# Designing a minibinder against an archaeal ArsR family regulator

The surface that the binder covers combines a largely hydrophobic patch on the target's helices with a β-strand whose backbone is open for pairing. The target is an archaeal transcriptional regulator of the ArsR family, or possibly one domain of it. The binder has 78 residues, arranged as six strands and a helix.

Target sequence: MKRVKLINDPAELVALFRAVDSEVRRNVLSTLAEGWTMISELNEKFGDEANDIIVYYEKFKLIESRWEVNKDTGRPEKSYRTFYNAFQISTSLTFDETQELLTVVLMPDKEFIKYESKIVDLIGEDGTFANDVGRDIGVSSLTLKGLVRRSVKFDFKGHNIVPLKEEE

Starting binder: GNITITFEKGIPVLKTEDGEIFYLLVDKNNQEVKAFGKVNPKEKEVDVLTFSLKEKKFTLKKISREKAQEIKKEILKQ

Predicted complex (target, then binder):
Amino acid sequence: MKRVKLINDPAELVALFRAVDSEVRRNVLSTLAEGWTMISELNEKFGDEANDIIVYYEKFKLIESRWEVNKDTGRPEKSYRTFYNAFQISTSLTFDETQELLTVVLMPDKEFIKYESKIVDLIGEDGTFANDVGRDIGVSSLTLKGLVRRSVKFDFKGHNIVPLKEEE
Amino acid sequence: GNITITFEKGIPVLKTEDGEIFYLLVDKNNQEVKAFGKVNPKEKEVDVLTFSLKEKKFTLKKISREKAQEIKKEILKQ
Repeated sequence: MKRVKLINDPAELVALFRAVDSEVRRNVLSTLAEGWTMISELNEKFGDEANDIIVYYEKFKLIESRWEVNKDTGRPEKSYRTFYNAFQISTSLTFDETQELLTVVLMPDKEFIKYESKIVDLIGEDGTFANDVGRDIGVSSLTLKGLVRRSVKFDFKGHNIVPLKEEE
Repeated sequence: GNITITFEKGIPVLKTEDGEIFYLLVDKNNQEVKAFGKVNPKEKEVDVLTFSLKEKKFTLKKISREKAQEIKKEILKQ
């Protein structure tokens, strides 16, 4: 069965590039593309960093989960695999728009964390109108969309940016 | 035009409607993204499109297949 995701918002490309921006991430994604892999197997192979990578992949629905019984422990644990086989981009980008998005992809972590922290503070518990967030942190709408796609702490809900709850 | 992206061993592969294939490499250490065209075995050169954040510009160059493989190897070690 082939699953293709249609991408109408070019800012979603930030998530695709971030998903593979390190050797560990590329190897995790490659492992999950080969089949169902339990979280204990990912941690054994890649260490605790795999937990953060899985959180990111789940936010962008790059992977799916199911419960399996770990034969060594007898306990249930989550297992993961890639969900989509392909991504189809049905929009066009100018070079300027592509430059904006790649700037967000390549932004150093320290700089990104400063933007991320400002957004967390601005949105509070209930969320805030996205245009107000963009104005207050001094970025374009496209850059803001890219920043949201790079973070696991918040997401769009309609015209608002809302916090995401920490979960498993 | 539609572009299709797949992942091959964690590397994004872009396919255009015209049938062109590009491999994408994210090089965080040099703050660059490189797109390498797929090379027919008969061709000695590869088109490489690079976005540099430091220079804030795109550059298109033709480089040898050997040079492209060397760059790919160095980026993937990161």

The structures here are computed, and the verdicts come from predicted interface quality, with no affinity measured. Every edit is made in the binder, and each mutant is built on and compared with the best design so far, called the current lead. Edits are carried forward only when a mutant takes over that role.

## The binder's helix, tail and fifth strand

What does Gln78→Leu do at the binder's C-terminus?

Prediction: The ranking stays about level. Gln78 only grazes target Glu23 and Arg26, and leucine finds no lasting partner, so the hydrophobic side chain seems to have nothing to bury against. Binder Lys77 gains a hydrogen bond to target Asn27, without evident benefit.

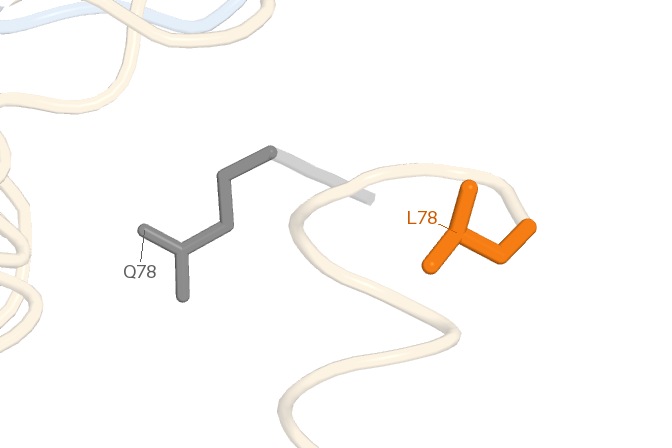
Gln78→Leu, with the old binder overlaid on the new pose, shows the old side chain in gray and the new in orange, while target residues, blue in the close-ups, are too distant to appear. These views use one predicted model apiece and draw its polar contacts as dashes; the discussion ignores those that don't recur across predictions.

How does Lys73→Glu, in the binder's helix, fare?

Prediction: The modelled interface improves, and this mutant becomes the current lead. Neither side chain holds a steady contact with the target. Elsewhere, binder Lys28 loses its proximity to the like-charged target Arg18 and hydrogen-bonds to the backbone of target Asp21. The charge reversal presumably acts indirectly, perhaps through overall electrostatics or a small shift in pose.

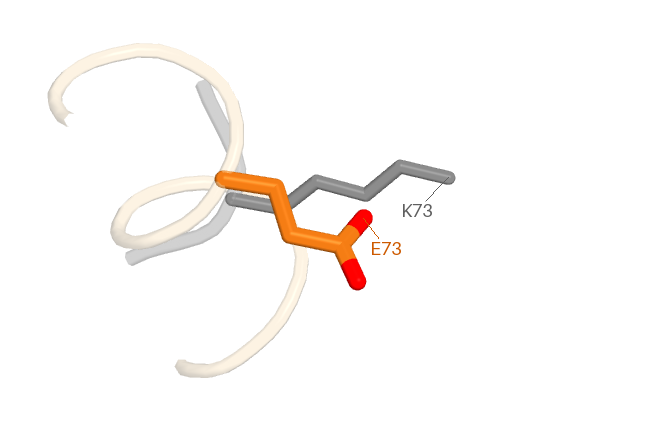
Lys73→Glu is shown with no target residue near enough to draw.

What follows from Phe51→Ile/Lys77→Ser, in strand 5 and the helix?

Prediction: The calculation disfavors the pair. Phe51 spans target Gln99, Leu102 and Leu106, whereas isoleucine reaches only Leu102. Ser77 gives up the lysine's light touch on target Glu23 and Arg26. Nearby packing rearranges, with binder Leu53 picking up target Gln99 and Leu102. Losing the broad ring is a plausible cost, though the edits cannot be separated.

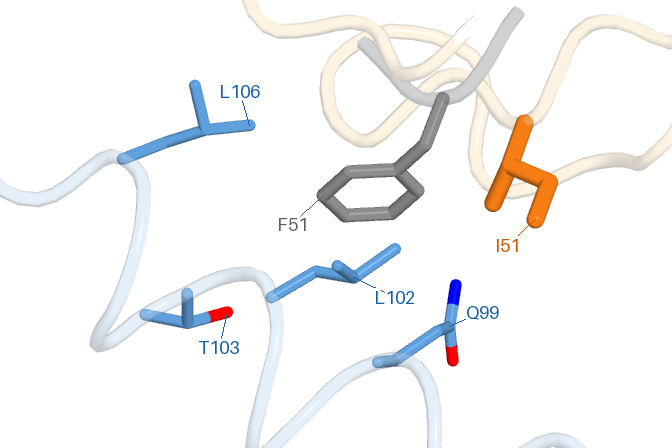
Phe51→Ile is shown beside target Gln99, Leu102, Thr103 and Leu106.

What happens with Gln78→Val at the tail?

Prediction: This mutant ranks lower. Like glutamine, valine merely brushes the target around Glu23 and Arg26, so its own contacts do not explain the drop. Binder Lys28, however, loses its hydrogen bond to the backbone of target Asp21 and is again close to target Arg18.

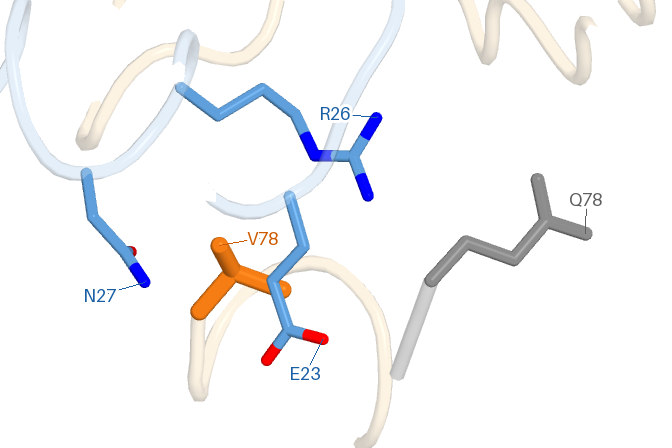
Gln78→Val is shown near target Glu23, Arg26 and Asn27, with the old binder overlaid on the new pose.

## Strand 6 and the binder's loops

How does the interface respond to Phe58→Met in strand 6?

Prediction: There is little change. The ring rests against target Phe95, Thr98 and Leu102, while the flexible methionine lies against target Gln99 instead. Those aromatic contacts look useful but appear to be replaceable.

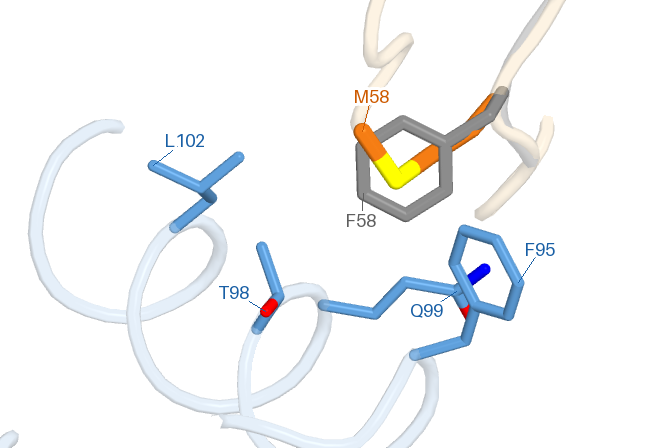
Phe58→Met is shown with target Phe95, Thr98, Gln99 and Leu102.

What about Leu53→Met/Phe58→Gln, in strand 6 and the loop before it?

Prediction: The modelled interaction is about as strong as before. Met53 keeps the leucine's contact with target Leu106 but not Thr103, and Gln58 retains only target Phe95. Binder Val33 gains packing against target Phe17. Since even a polar residue is accepted at position 58, this region seems forgiving.

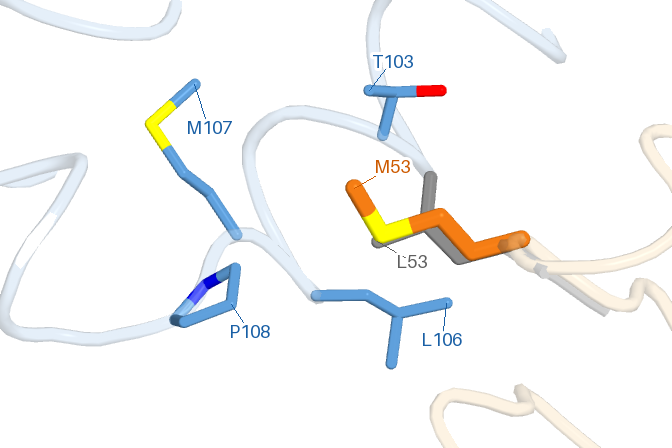
Leu53→Met is shown alongside target Thr103, Leu106, Met107 and Pro108.

Where does Lys28→Arg/Glu32→Asp, in a loop and strand 4, leave the design?

Prediction: The modelled interaction gets weaker. Arginine preserves the lysine's salt bridge to target Asp21 but also sits near target Arg18, where repulsion is possible. Position 32 skims target Leu106 with either acid. Binder Leu76 loses its packing and backbone hydrogen bond with target Arg26, which bonds to the backbone of binder Val26 instead. Either edit could be responsible.

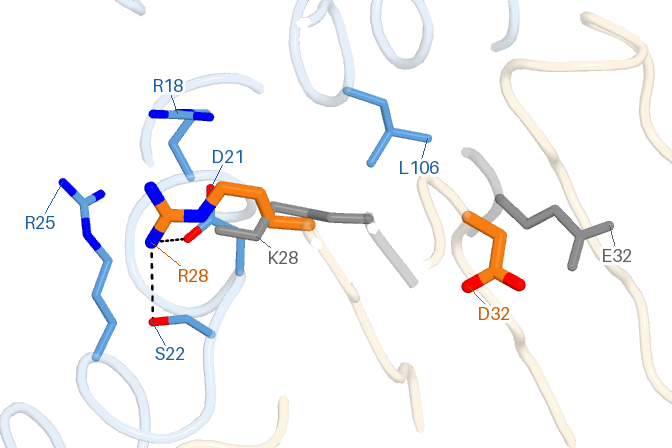
Lys28→Arg/Glu32→Asp is shown with target Arg18, Asp21, Ser22, Arg25 and Leu106.

What is the effect of Lys28→Val in that same loop?

Prediction: The mutant ranks alongside the current lead. Valine can form neither the salt bridge nor the side-chain hydrogen bond with target Asp21, and hardly reaches it. Binder Val33 gains contact with target Phe17. The polar links of Lys28 thus appear dispensable, perhaps because water competes for such partners.

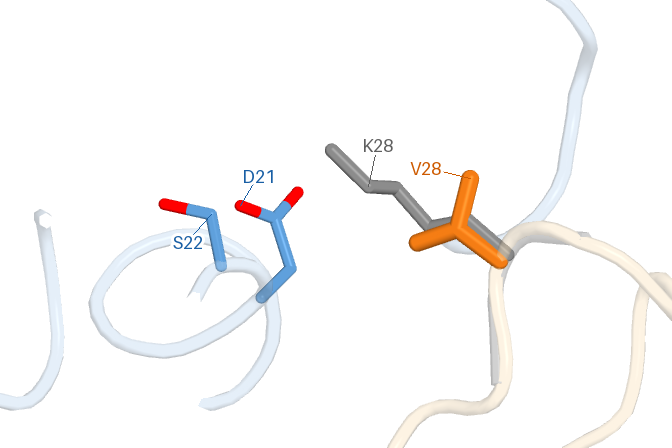
Lys28→Val is shown next to target Asp21 and Ser22.

## Across the binder's strands

What comes of Ile3→Ser/Phe51→Tyr, in strands 1 and 5?

Prediction: The calculation favors this mutant, which becomes the current lead and keeps Glu73. Tyrosine preserves the ring's packing on target Gln99, Leu102 and Leu106, and its hydroxyl adds a hydrogen bond to target Thr103. Ser3 loses side-chain packing on target Ile89 but maintains the backbone pairing. Binder Thr4 now meets target Gln88, and binder Val33 meets target Phe17. Tyrosine suits a helix face that mixes oily and polar groups, but neither edit is tested alone.

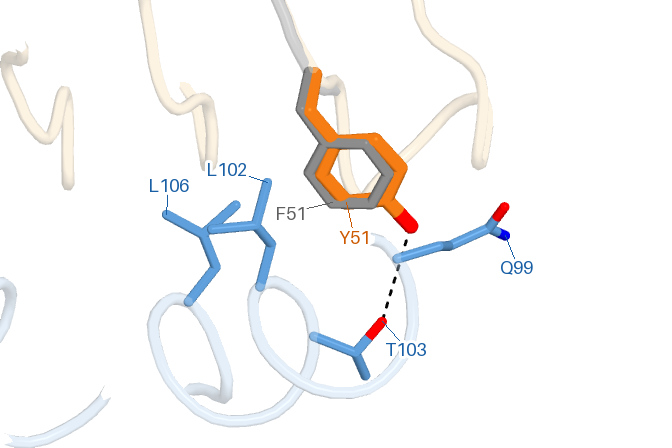
Phe51→Tyr is shown against target Gln99, Leu102, Thr103 and Leu106.

How does Glu32→Phe/Lys77→Arg, in strand 4 and the helix, compare?

Prediction: The modelled interface deteriorates sharply. Phe32 only skims target Leu106, as glutamate does, and Arg77 loses the lysine's faint contacts. The hydrogen bonds from binder Lys28 to target Asp21 and from binder Leu76 to target Arg26 disappear, and Lys28 is near target Arg18 again. This suggests a shift in pose, though the edited residues' contacts do not account for so large a fall.

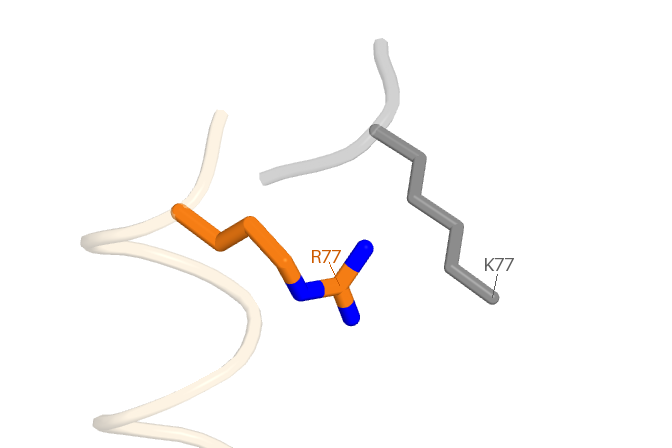
Lys77→Arg is shown with the old binder overlaid on the new pose and no target residue within drawing range.

What does Phe58→Ile do in strand 6?

Prediction: The ranking holds roughly steady. Isoleucine leaves target Phe95 and Leu102, keeps Thr98, and both packs against Gln99 and bonds to it through the backbone. Binder Tyr51 also gains a hydrogen bond to the backbone of target Gln99. Again, position 58 seems to accept different arrangements.

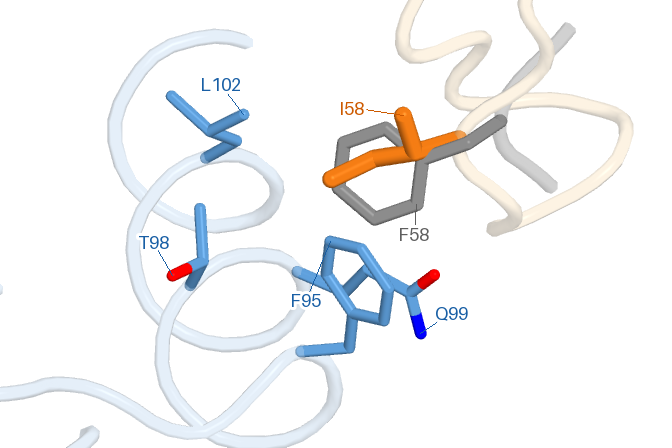
Phe58→Ile is shown with target Phe95, Thr98, Gln99 and Leu102.

And Phe7→Leu/Phe58→Lys, in strands 1 and 6?

Prediction: The pair ranks below the current lead. Phe7 nestles among target Leu16, Val20, Leu29 and Phe87, of which the smaller leucine retains only Phe87. Lys58 touches just target Phe95, and binder Val33 loses target Phe17 and Leu102. Given the earlier tolerance at position 58, an underfilled pocket at position 7 is the likelier cause, but the new charge may contribute.

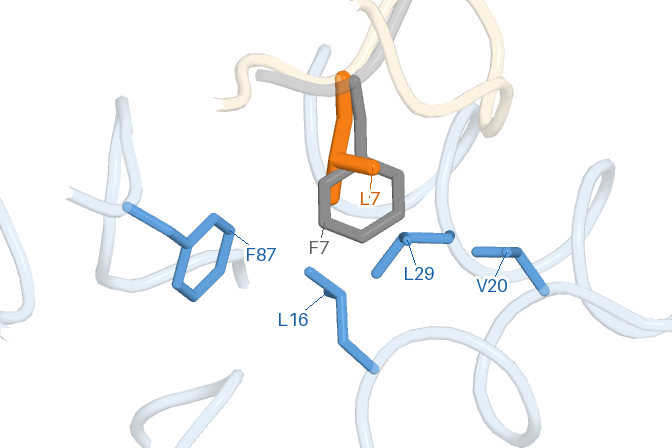
Phe7→Leu is shown among target Leu16, Val20, Leu29 and Phe87.

## The paired strand and the hydrophobic face

What results from Ile5→Thr/Gly10→Ala, in strand 1 and the following loop?

Prediction: The mutant ranks far lower, and the calculation cannot place it reliably on the target. In the current lead, Ile5 pairs with the backbone of target Phe87 and packs against target Ile89, while Gly10 lies lightly by target Val20, Arg26, Leu29 and Ser30. Threonine brings polarity to an oily site, and alanine may crowd or strain the loop. Either could be the cause.

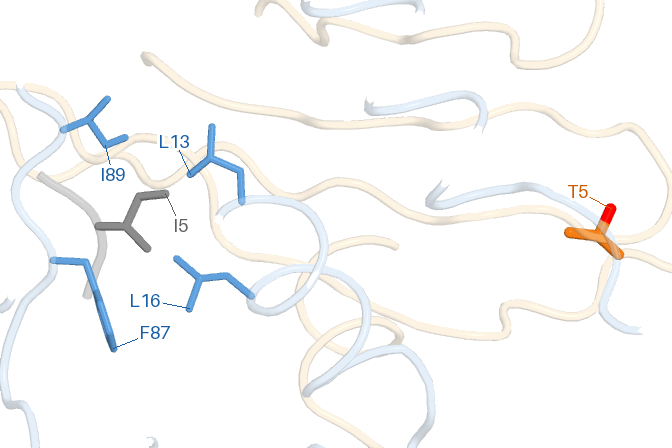
Ile5→Thr is shown near target Leu13, Leu16, Phe87 and Ile89, with the mutant overlaid on the earlier design's pose.

How does Thr6→Asn fare in strand 1?

Prediction: The calculation has no clear preference. Both side chains rest on target Ala86, a contact that seems undemanding. The hydrogen bond between binder Tyr51 and target Thr103 disappears without a penalty, which suggests that it is not essential.

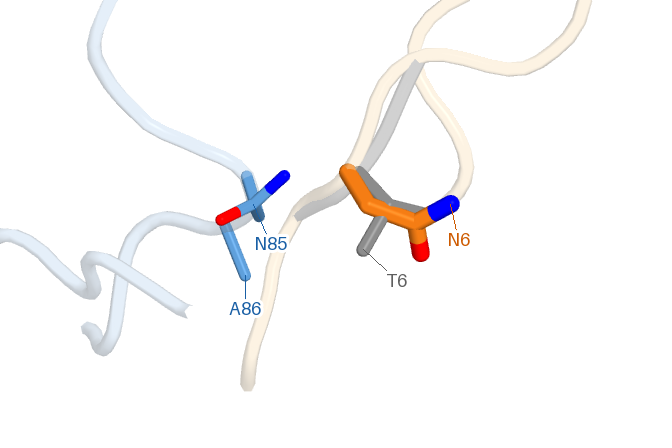
Thr6→Asn is shown beside target Asn85 and Ala86.

What happens with Val33→Glu/Lys77→Thr, in strand 4 and the helix?

Prediction: The modelled interface is much poorer, and no dependable pose emerges. In the current lead, Val33 sits against target Phe17, Leu102 and Leu106, where burying a carboxylate should be costly. Lys77 only brushes target Glu23 and Arg26. Glu33 is the natural suspect, yet every mutant altering Lys77 has ranked lower, so that edit cannot be cleared.

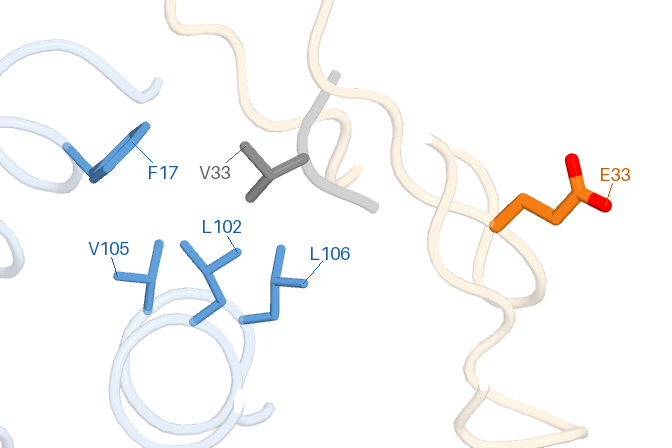
Val33→Glu is shown with target Phe17, Leu102, Val105 and Leu106, the mutant being overlaid on the earlier design's pose.

What is the outcome of Gly10→Ala/Tyr51→Pro, in a loop and strand 5?

Prediction: The pair is heavily disfavored and yields no trustworthy complex. Proline removes the ring that covers target Gln99, Leu102 and Leu106, along with the hydroxyl that reaches target Thr103. It also lacks the backbone NH used in sheet bonding. However, both mutants containing Ala10 lose their pose, so the loop edit could be sufficient.

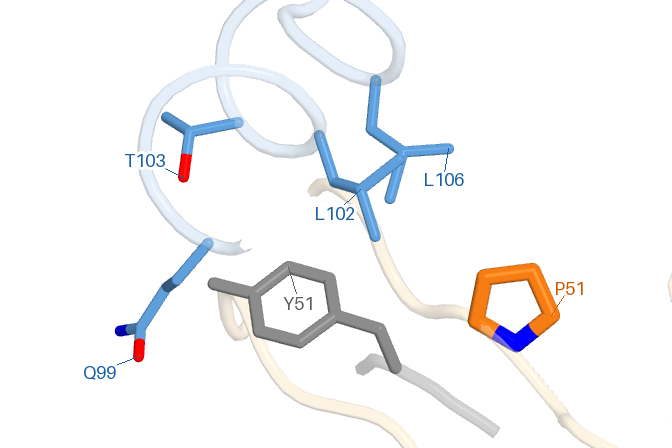
Tyr51→Pro is shown by target Gln99, Leu102, Thr103 and Leu106, with the mutant overlaid on the earlier design's pose.

What does Lys56→Ala do in strand 6?

Prediction: The modelled interaction is essentially unchanged. Position 56 hydrogen-bonds to target Gln99 through its backbone, which alanine does equally well. The lysine side chain apparently adds little.

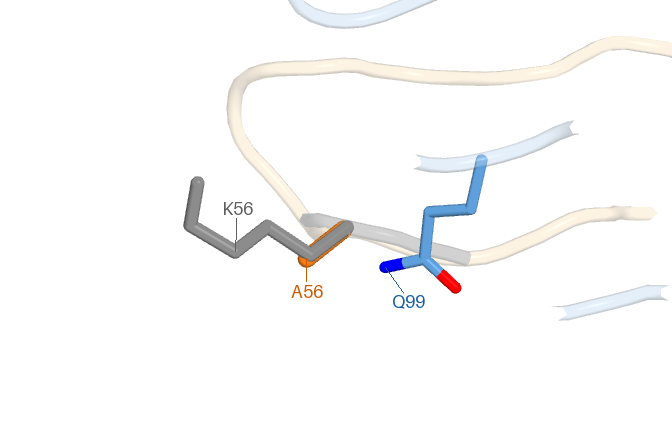
Lys56→Ala is shown next to target Gln99.

How does the design respond to Ile5→Trp in strand 1?

Prediction: It ranks about the same. Tryptophan keeps the backbone pairing with target Phe87 and extends the packing from target Ile89 to Leu13, Leu16, Phe17 and Phe87. Meanwhile, binder Thr4 loses target Gln88, and binder Tyr51 loses its hydrogen bond to target Thr103. The site evidently has room, but the added packing may be offset by adjustments elsewhere.

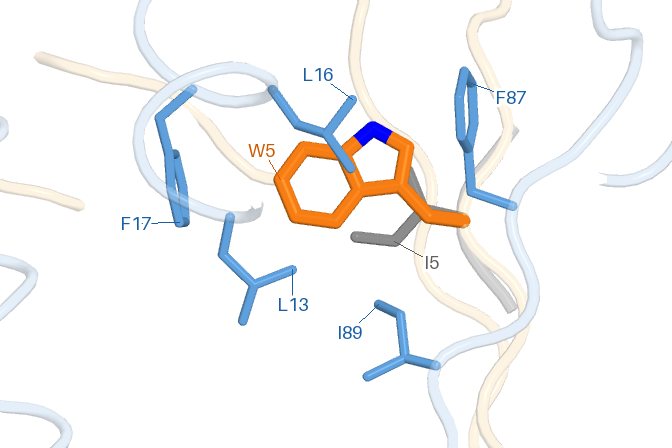
Ile5→Trp is shown among target Leu13, Leu16, Phe17, Phe87 and Ile89.

## The complete interface

The best design carries Ile3→Ser/Phe51→Tyr/Lys73→Glu. It ranks far above the starting binder, and its interface is predicted with confidence.

Final binder: GNSTITFEKGIPVLKTEDGEIFYLLVDKNNQEVKAFGKVNPKEKEVDVLTYSLKEKKFTLKKISREKAQEIKEEILKQ

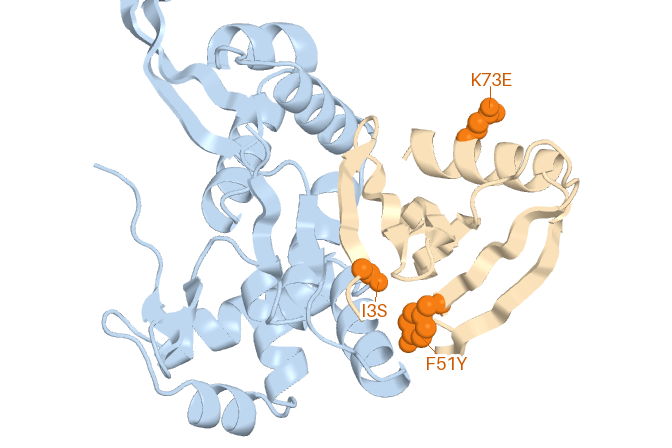
The final complex shows the target in pale blue, the binder in pale orange and the side chains that differ from the start as orange spheres.

## What this target wants from a binder

The predictions favor a strand that pairs with the target's own, joining the backbones of binder positions 3 and 5 to target Ile89 and Phe87. Position 5 accepts a hydrophobic side chain as different as isoleucine or tryptophan. At position 7, phenylalanine appears to suit the pocket formed by target Leu16, Val20, Leu29 and Phe87.

Over the helices, the favored designs keep binder Leu24, Val26 and Val33 against target Phe17, and an aromatic residue at position 51 across target Gln99, Leu102 and Leu106. The best has tyrosine there, together with Ser3. Glutamate is favored over lysine at binder position 73, despite making no steady contact. Binder positions 6, 28, 53, 56 and 58 allow some variety, and hydrophobic replacements at position 78 bring no predicted gain.

The calculations argue against charge at binder position 33, a polar residue at 5, a smaller side chain at 7 or 51, proline in strand 5, and replacing binder Gly10, Glu32 or Lys77. Each of these warnings comes from paired edits, so the individual blame is inferred. Positive charge close to target Arg18 also recurs in disfavored mutants and may be worth avoiding.